# Mutating a minibinder against a cobinamide kinase

The target is the bifunctional adenosylcobinamide kinase/adenosylcobinamide-phosphate guanylyltransferase from Eubacteriales.

Target sequence: MKIIVIGGTRSGKSFMAEELSKILNGKKSDILYLATMQPFCIEDKERINSHIERRKECNFKTLEVFSDISSIKNKIKLSDTILLDSVTTLLNNEMFKDKVIEKNISKRISKEILEISRLCKNIIIVSDYIFSDSIIYDDLVVNYSRELAYINRGIVKDFDIVIECINNNYIIHKGKAEGENLINEIY

Starting binder: MKKLTEEEKFQMQIDMSIYLLEFLYKNRDNPDKEKVRKKFKELRKLYQKSPYGDPDKIFKEFDEITG

In silico complex, binder last:
Amino acid sequence: MKIIVIGGTRSGKSFMAEELSKILNGKKSDILYLATMQPFCIEDKERINSHIERRKECNFKTLEVFSDISSIKNKIKLSDTILLDSVTTLLNNEMFKDKVIEKNISKRISKEILEISRLCKNIIIVSDYIFSDSIIYDDLVVNYSRELAYINRGIVKDFDIVIECINNNYIIHKGKAEGENLINEIY
Amino acid sequence: MKKLTEEEKFQMQIDMSIYLLEFLYKNRDNPDKEKVRKKFKELRKLYQKSPYGDPDKIFKEFDEITG
């Protein structure tokens, strides 16, 4: 099962994605949590610790993968459930680790994510919804948003279920019947 | 007119957001910033209509605005 959960800040997307990963994984093995956020301040550390506390009740195994997501391929079993939180942070890490932004970076990241999605039983991915602003952004924000949109397009096209989280509500854009059944187990 | 499914509407919103972002990216060095802003305003109105309209007509109108 391949699921993408798209939402903005404080939309409930991480909670939704964590609960879906628990339901799909069942009780047979650990959920492989791909943590892409680097702790830069106390607030970041508090967010990371909050995620750790929630994961203690379930069999989560955390892998810190700030860039080069393909590096974890040899750690994946076909029976695994993977939770990637988030594509947004992964793209940010990849784009800004060097002075020169890689050409077609979204194409490489999408390819790597899609390859990983074929090596496991279930994958749940968290990403951002990037467009509602009426103001012309600065060039760096426009480039970042464009690359993220390309990643989201590729994943949405390939994945089974697409969920948008809005203010702790949700809309299922793809795979509605199966997505509703899974979400009903959460609430 | 063919009624779009929820999946098709969402896919169209993604495609339109990419068209908007590509327009801004391609015009990032355009010295005529007022012309860019006027065109962006028109394109954003098409984006807001995209879930409710005919995709072929919307993309054709988008292409006409971007030239």

Every structure and binding outcome here is a computed prediction, and none has been measured.

## The first helix beside the target's strands

Step 1. Binder Glu6 only grazes target His173. How would binding shift on mutating glutamate 6 to glutamine?

Result: It is predicted to strengthen greatly, and this variant becomes the working design. Gln6 rests against His173 and hydrogen-bonds to it. The new bond may help, though shedding the negative charge could matter more.

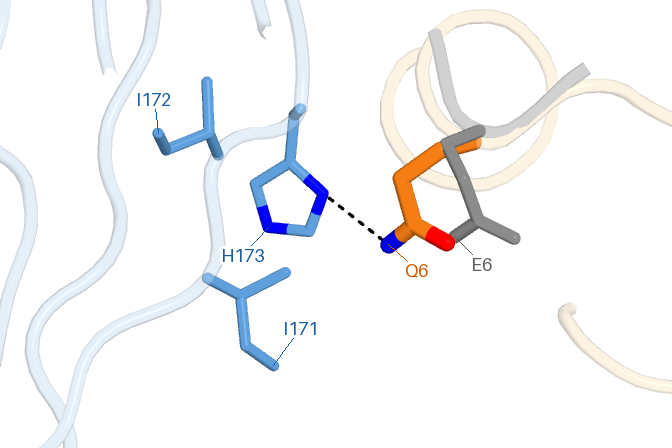
Glutamate 6 to glutamine, with the old side chain gray, the new one orange, and target Ile171, Ile172 and His173 blue. Only one of the repeated predictions is pictured each time, with dashes for its possible hydrogen bonds; the text goes by what most predictions agree on, which may be fewer bonds.

## The target's loop

Step 2. Binder Arg37 and Ser50, in the second helix, have no lasting target contact. Is binding impaired by arginine 37 to phenylalanine with serine 50 to glutamine?

Result: No, predicted binding is enhanced, and both mutations are kept. Phe37 meets target Tyr137, while Gln50 finds no partner. Aromatic packing is a plausible reason, though neither mutation is tested alone.

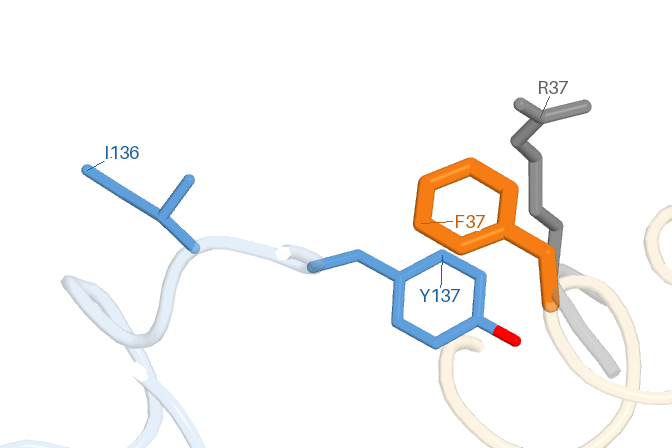
Arginine 37 to phenylalanine, with target Ile136 and Tyr137.

Step 3. Binder Leu20 brushes target Ser132, binder Phe40 brushes target Ser132 and Ile135, and binder Gln50 stays clear. Is a variant with leucine 20 to isoleucine, phenylalanine 40 to tyrosine and glutamine 50 to serine an upgrade or a downgrade?

Result: A predicted upgrade, and all three mutations enter the working design. Ile20 lies against target Phe131, and Tyr40 against target Ile135 and Tyr137. Binder Ile14 and Ser17 also gain loop contacts, suggesting that the mutations together improve the fit there.

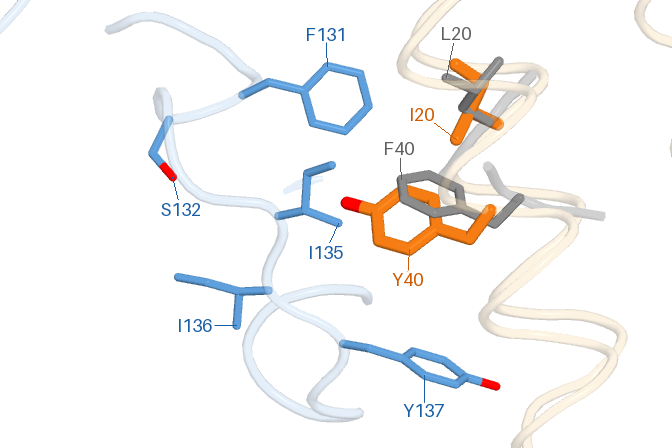
Phenylalanine 40 to tyrosine and leucine 20 to isoleucine, with target Phe131, Ser132, Ile135 and Tyr137.

## Around the rim of the interface

Step 4. Binder Asp15 forms a salt bridge with target Arg153, binder Tyr25 leans on target Arg146, and binder Tyr40 touches target Ile135 and Tyr137. Which label fits aspartate 15 to asparagine, tyrosine 25 to phenylalanine and tyrosine 40 to phenylalanine together: beneficial, detrimental or neutral?

Result: Strongly detrimental in the prediction, so none is kept. Asn15 only hydrogen-bonds to Arg153, Phe25 adds target Asn143, and Phe40 moves to target Phe131. The lost charge pair and altered loop packing may both contribute.

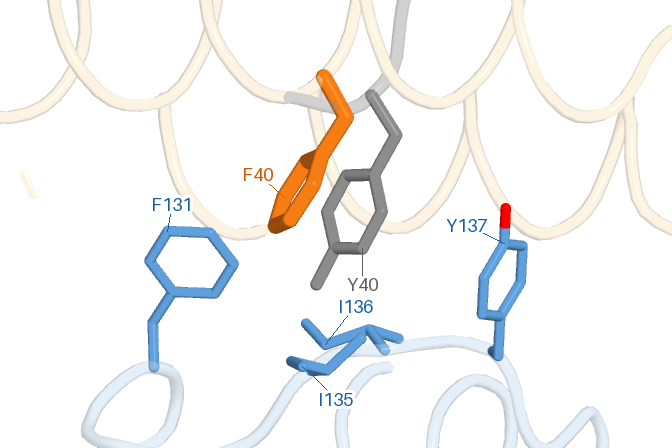
Tyrosine 40 to phenylalanine, with target Phe131, Ile135 and Tyr137.

Step 5. Binder Gln6 hydrogen-bonds to target His173, and binder Phe37 sits against target Ile135 and Tyr137. Does glutamine 6 to histidine with phenylalanine 37 to leucine raise, lower or preserve binding?

Result: It roughly preserves predicted binding, and the working design stands. His6 hardly reaches His173, while Leu37 retains only Tyr137. The hydrogen bond therefore seems dispensable, and leucine may supply enough hydrophobic contact.

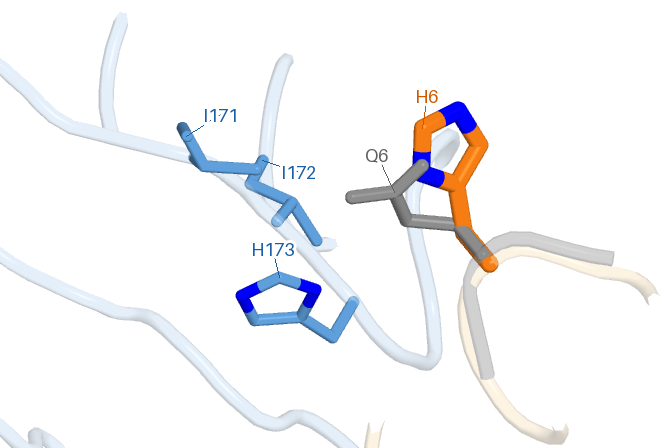
Glutamine 6 to histidine, with target Ile171, Ile172 and His173.

## The face of the first helix

Step 6. Binder Ser17 touches target Ile130 and Phe131. Binder Glu22 hydrogen-bonds to target Tyr150 and salt-bridges to target Arg146, which binder Tyr25 also contacts. How would binding shift with serine 17 to glutamine, glutamate 22 to aspartate and tyrosine 25 to glutamate?

Result: It is expected to weaken, and the variant is dropped. Gln17 and Glu25 keep the same partners. Asp22 holds both polar links but no longer packs against either residue, so its shorter reach is one possible cause.

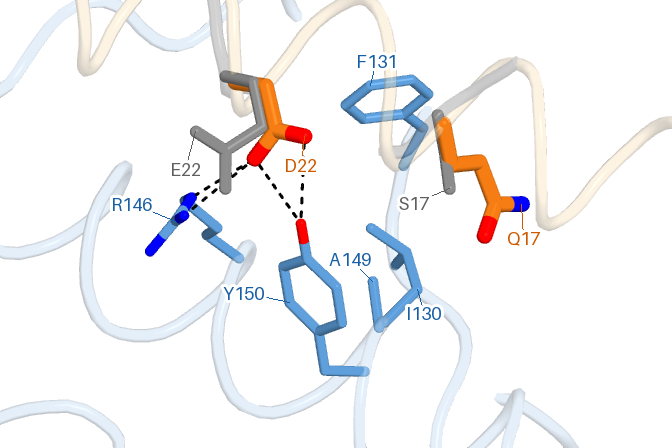
Glutamate 22 to aspartate and serine 17 to glutamine, with target Ile130, Phe131, Arg146 and Tyr150.

Step 7. Binder Ile14 nestles among target Ile130, Arg153 and Val156, and binder Ile18 among target Ala149, Tyr150 and Arg153. Is binding impaired by isoleucine 14 to tyrosine with isoleucine 18 to lysine?

Result: Yes, predicted binding is severely impaired, and neither mutation is kept. The binder cannot be placed reliably, so its new contacts are unknown. A bulky ring may crowd this patch, and lysine may repel Arg153.

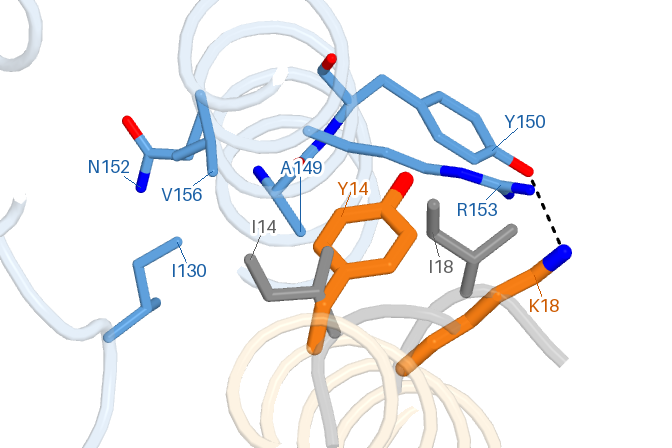
Isoleucine 14 to tyrosine and isoleucine 18 to lysine, with target Ile130, Tyr150, Arg153 and Val156.

Step 8. Binder Phe10 lies against target Ile6, Val156, Val162 and His173, and binder Tyr25 against target Arg146. Binder Arg44 contacts target Phe131 and Ile135 and hydrogen-bonds to the backbone of target Ser132. Is combining phenylalanine 10 to tyrosine, tyrosine 25 to tryptophan and arginine 44 to glycine an upgrade or a downgrade?

Result: A large predicted downgrade, which is set aside. Tyr10 keeps the same neighbors and Trp25 reaches more of the target's helix, but Gly44 lets go of the loop. That loss, glycine's poor helix propensity or a hydroxyl in nonpolar surroundings could each be responsible.

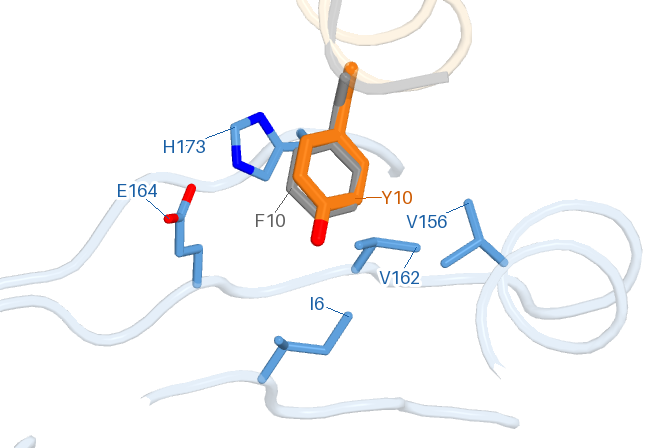
Phenylalanine 10 to tyrosine, with target Ile6, Val156, Val162 and His173.

Step 9. Binder Ile14 and Ile18 cover the patch around target Arg153, while binder Arg28 just reaches target Asp139. Taken together, are isoleucine 14 to glutamate, isoleucine 18 to tyrosine and arginine 28 to lysine beneficial, detrimental or neutral?

Result: Highly detrimental to modelled binding, leaving the working design unchanged. No dependable bound structure emerges to explain why. As in step 7, charge and bulk probably suit this patch less than compact hydrophobic side chains do.

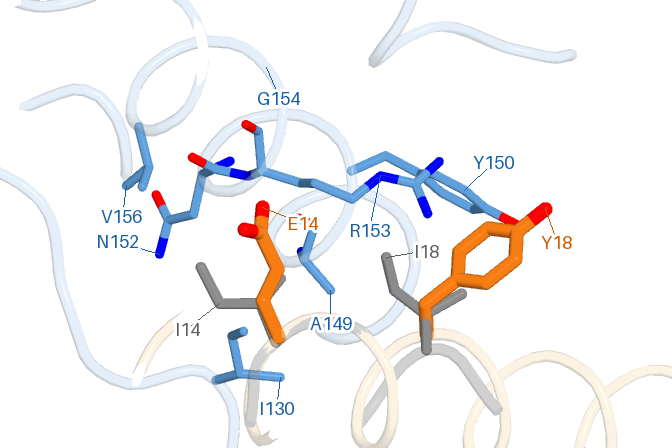
Isoleucine 18 to tyrosine and isoleucine 14 to glutamate, overlaid on the earlier design's pose, with target Ile130, Tyr150, Arg153 and Val156.

## Across the target's loop, helix and strands

Step 10. Binder Val36 touches target Tyr137. Does valine 36 to phenylalanine raise, lower or preserve binding?

Result: It sharply lowers predicted binding, so valine stays. Phe36 makes no stable target contact, and binder Ile20, Tyr40 and Lys41 lose contacts with the loop, although others form. The ring is probably too large and shifts the second helix against the target.

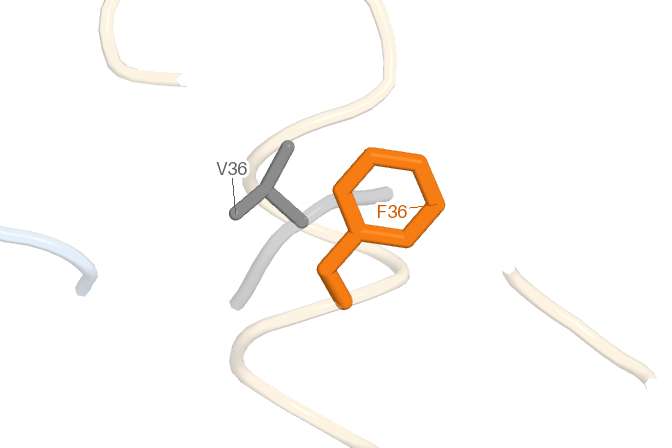
Valine 36 to phenylalanine, with the old binder overlaid on the new pose and no target residue near enough to draw.

Step 11. Binder Leu21 sits among target Phe131, Val142, Ser145 and Arg146, and binder Phe37 against target Ile135 and Tyr137. How would binding shift with leucine 21 to histidine and phenylalanine 37 to isoleucine?

Result: It is predicted to weaken greatly, and both mutations are discarded. His21 loses Val142, and Ile37 loses Ile135. Leucine at binder position 37 gives up the same contact in step 5 without evident cost, which casts suspicion on the polar histidine.

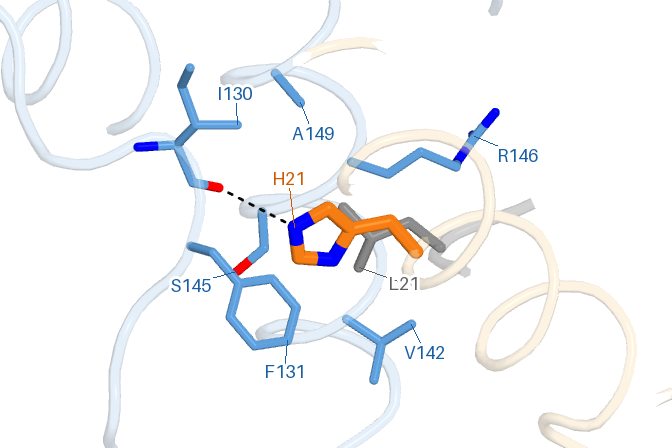
Leucine 21 to histidine, with target Phe131, Val142, Ser145 and Arg146.

Step 12. Binder Gln6 bonds to target His173, binder Phe10 occupies the hydrophobic patch beside it, and binder Glu22 holds target Arg146 and Tyr150. Is binding impaired by glutamine 6 to histidine, phenylalanine 10 to arginine and glutamate 22 to proline?

Result: Yes, computed binding is badly impaired, and none is retained. The binder's placement is too uncertain to show contacts. Arginine would bring charge into a nonpolar site, and proline would remove a salt bridge and might distort the helix.

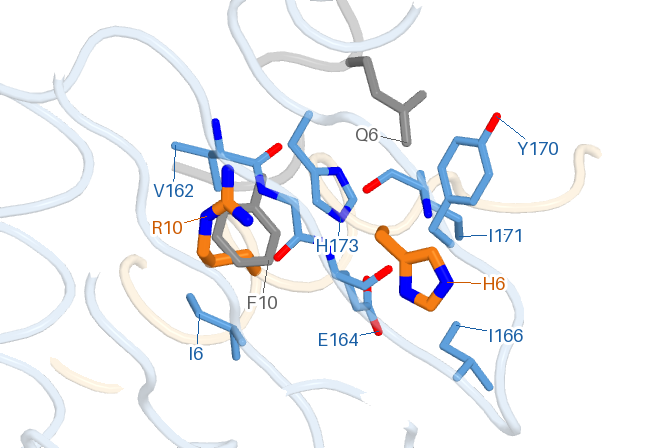
Phenylalanine 10 to arginine and glutamine 6 to histidine, overlaid on the earlier design's pose, with target Ile6, Val162 and His173.

## Around target Phe131 and Tyr137

Step 13. Binder Phe37 and Tyr40 both rest on target Ile135 and Tyr137, while binder Phe59, in the third helix, has no regular target partner. Is combining phenylalanine 37 to tyrosine, tyrosine 40 to phenylalanine and phenylalanine 59 to tyrosine an upgrade or a downgrade?

Result: A predicted downgrade, so the working design stands. Tyr37 disengages, Phe40 trades Ile135 for target Phe131, and Tyr59 stays out of contact. Which ring carries the hydroxyl may affect how the pair fits the loop.

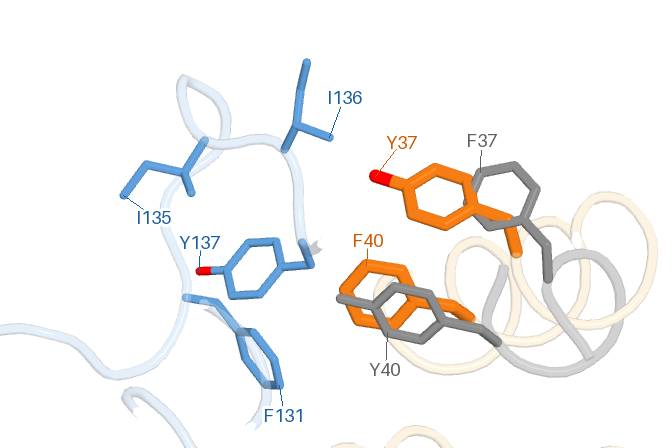
Tyrosine 40 to phenylalanine and phenylalanine 37 to tyrosine, with target Phe131, Ile135 and Tyr137.

Step 14. Binder Ile20 contacts target Phe131. Which label fits isoleucine 20 to valine: beneficial, detrimental or neutral?

Result: Detrimental in the prediction, so isoleucine remains. Val20 still meets Phe131, but binder Leu24 and Val36 lose target Tyr137, and binder Lys41 loses target Ile135. Removing one carbon seems to loosen the surrounding fit.

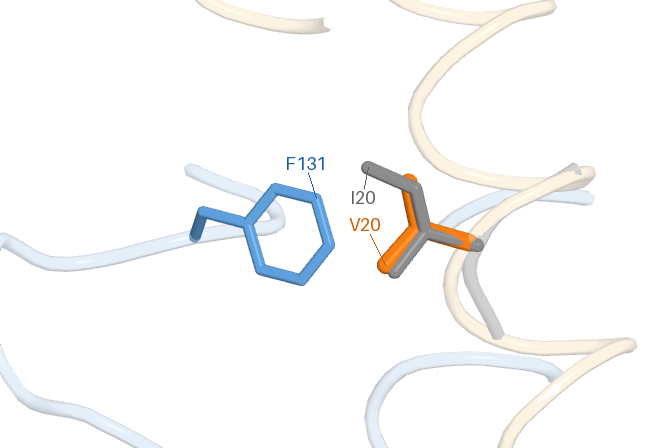
Isoleucine 20 to valine, with target Phe131.

Step 15. Binder Gln6 bonds to target His173, and binder Arg44 engages target Phe131, Ile135 and the Ser132 backbone. Does glutamine 6 to lysine with arginine 44 to tyrosine raise, lower or preserve binding?

Result: It greatly lowers expected binding, and neither is adopted. Lys6 lands near target Lys176, while Tyr44 keeps only Phe131. Charge repulsion and the lost backbone hydrogen bond are both plausible causes.

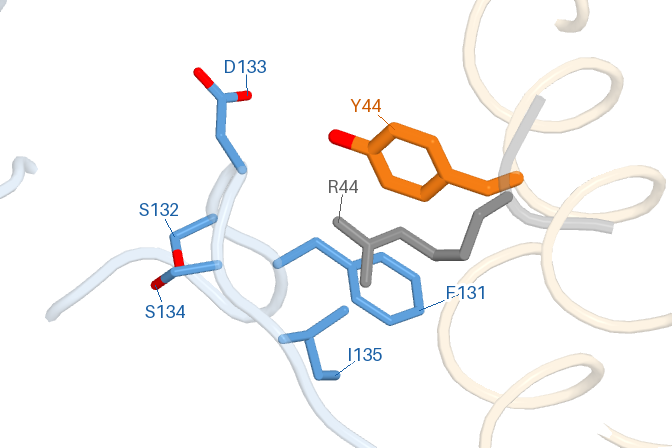
Arginine 44 to tyrosine, with target Phe131 through Ile135.

Step 16. Binder Leu21 spans target Phe131, Val142, Ser145 and Arg146. How would binding shift with leucine 21 to valine?

Result: It is predicted to weaken greatly, so leucine stays. Val21 falls short of Val142, and binder Ile14, Lys41 and Arg44 lose some loop packing. The site apparently needs leucine's reach as well as its hydrophobicity.

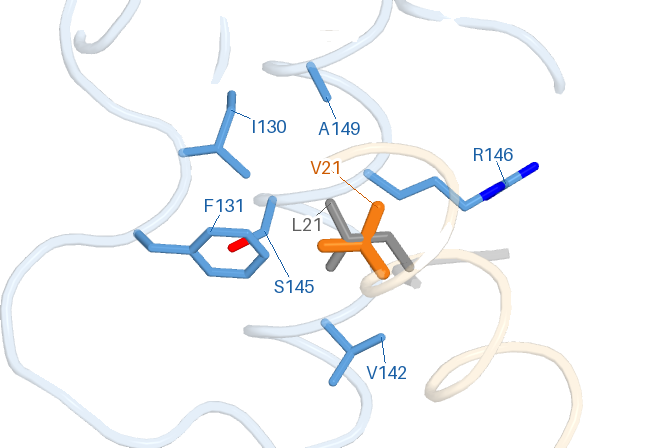
Leucine 21 to valine, with target Phe131, Val142, Ser145 and Arg146.

## The whole interface

The best design overall comes from step 3 and is predicted to bind far better than the start. It carries glutamate 6 to glutamine, leucine 20 to isoleucine, arginine 37 to phenylalanine and phenylalanine 40 to tyrosine.

Final binder: MKKLTQEEKFQMQIDMSIYILEFLYKNRDNPDKEKVFKKYKELRKLYQKSPYGDPDKIFKEFDEITG

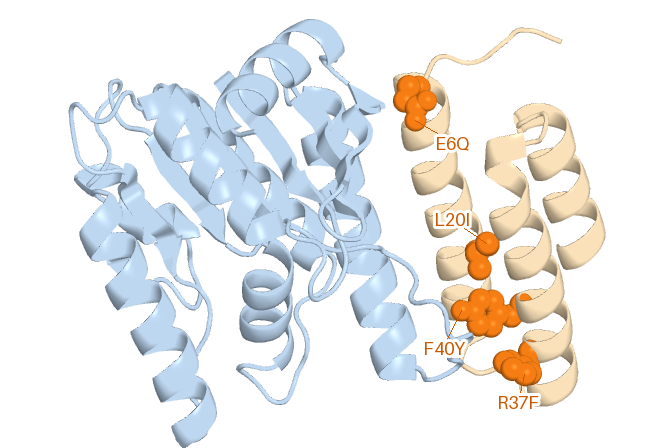
The final complex, with the target pale blue, the binder pale orange and side chains that differ from the start as orange spheres.

The predictions favor a closely fitted hydrophobic stripe on the binder's first helix: Phe10 toward the target's strands, Ile14 and Ile18 on its helix, and Ile20 and Leu21 against its Phe131. Alongside, they favor an uncharged polar side chain at binder position 6, with binder Asp15 and Glu22 facing target Arg153 and Arg146. On the binder's second helix, they favor a small Val36, a hydrophobic residue such as Phe37, and Tyr40 against the target's loop, with Arg44 bonding to that loop's backbone.

Single mutations give the firmest warnings, arguing against glutamate at binder position 6, shorter side chains at 20 or 21, and a large ring at 36. Combined mutations also suggest avoiding charge at 10, charge or bulk at 14 and 18, lysine at 6, histidine at 21, and proline or glycine within the contacting helices.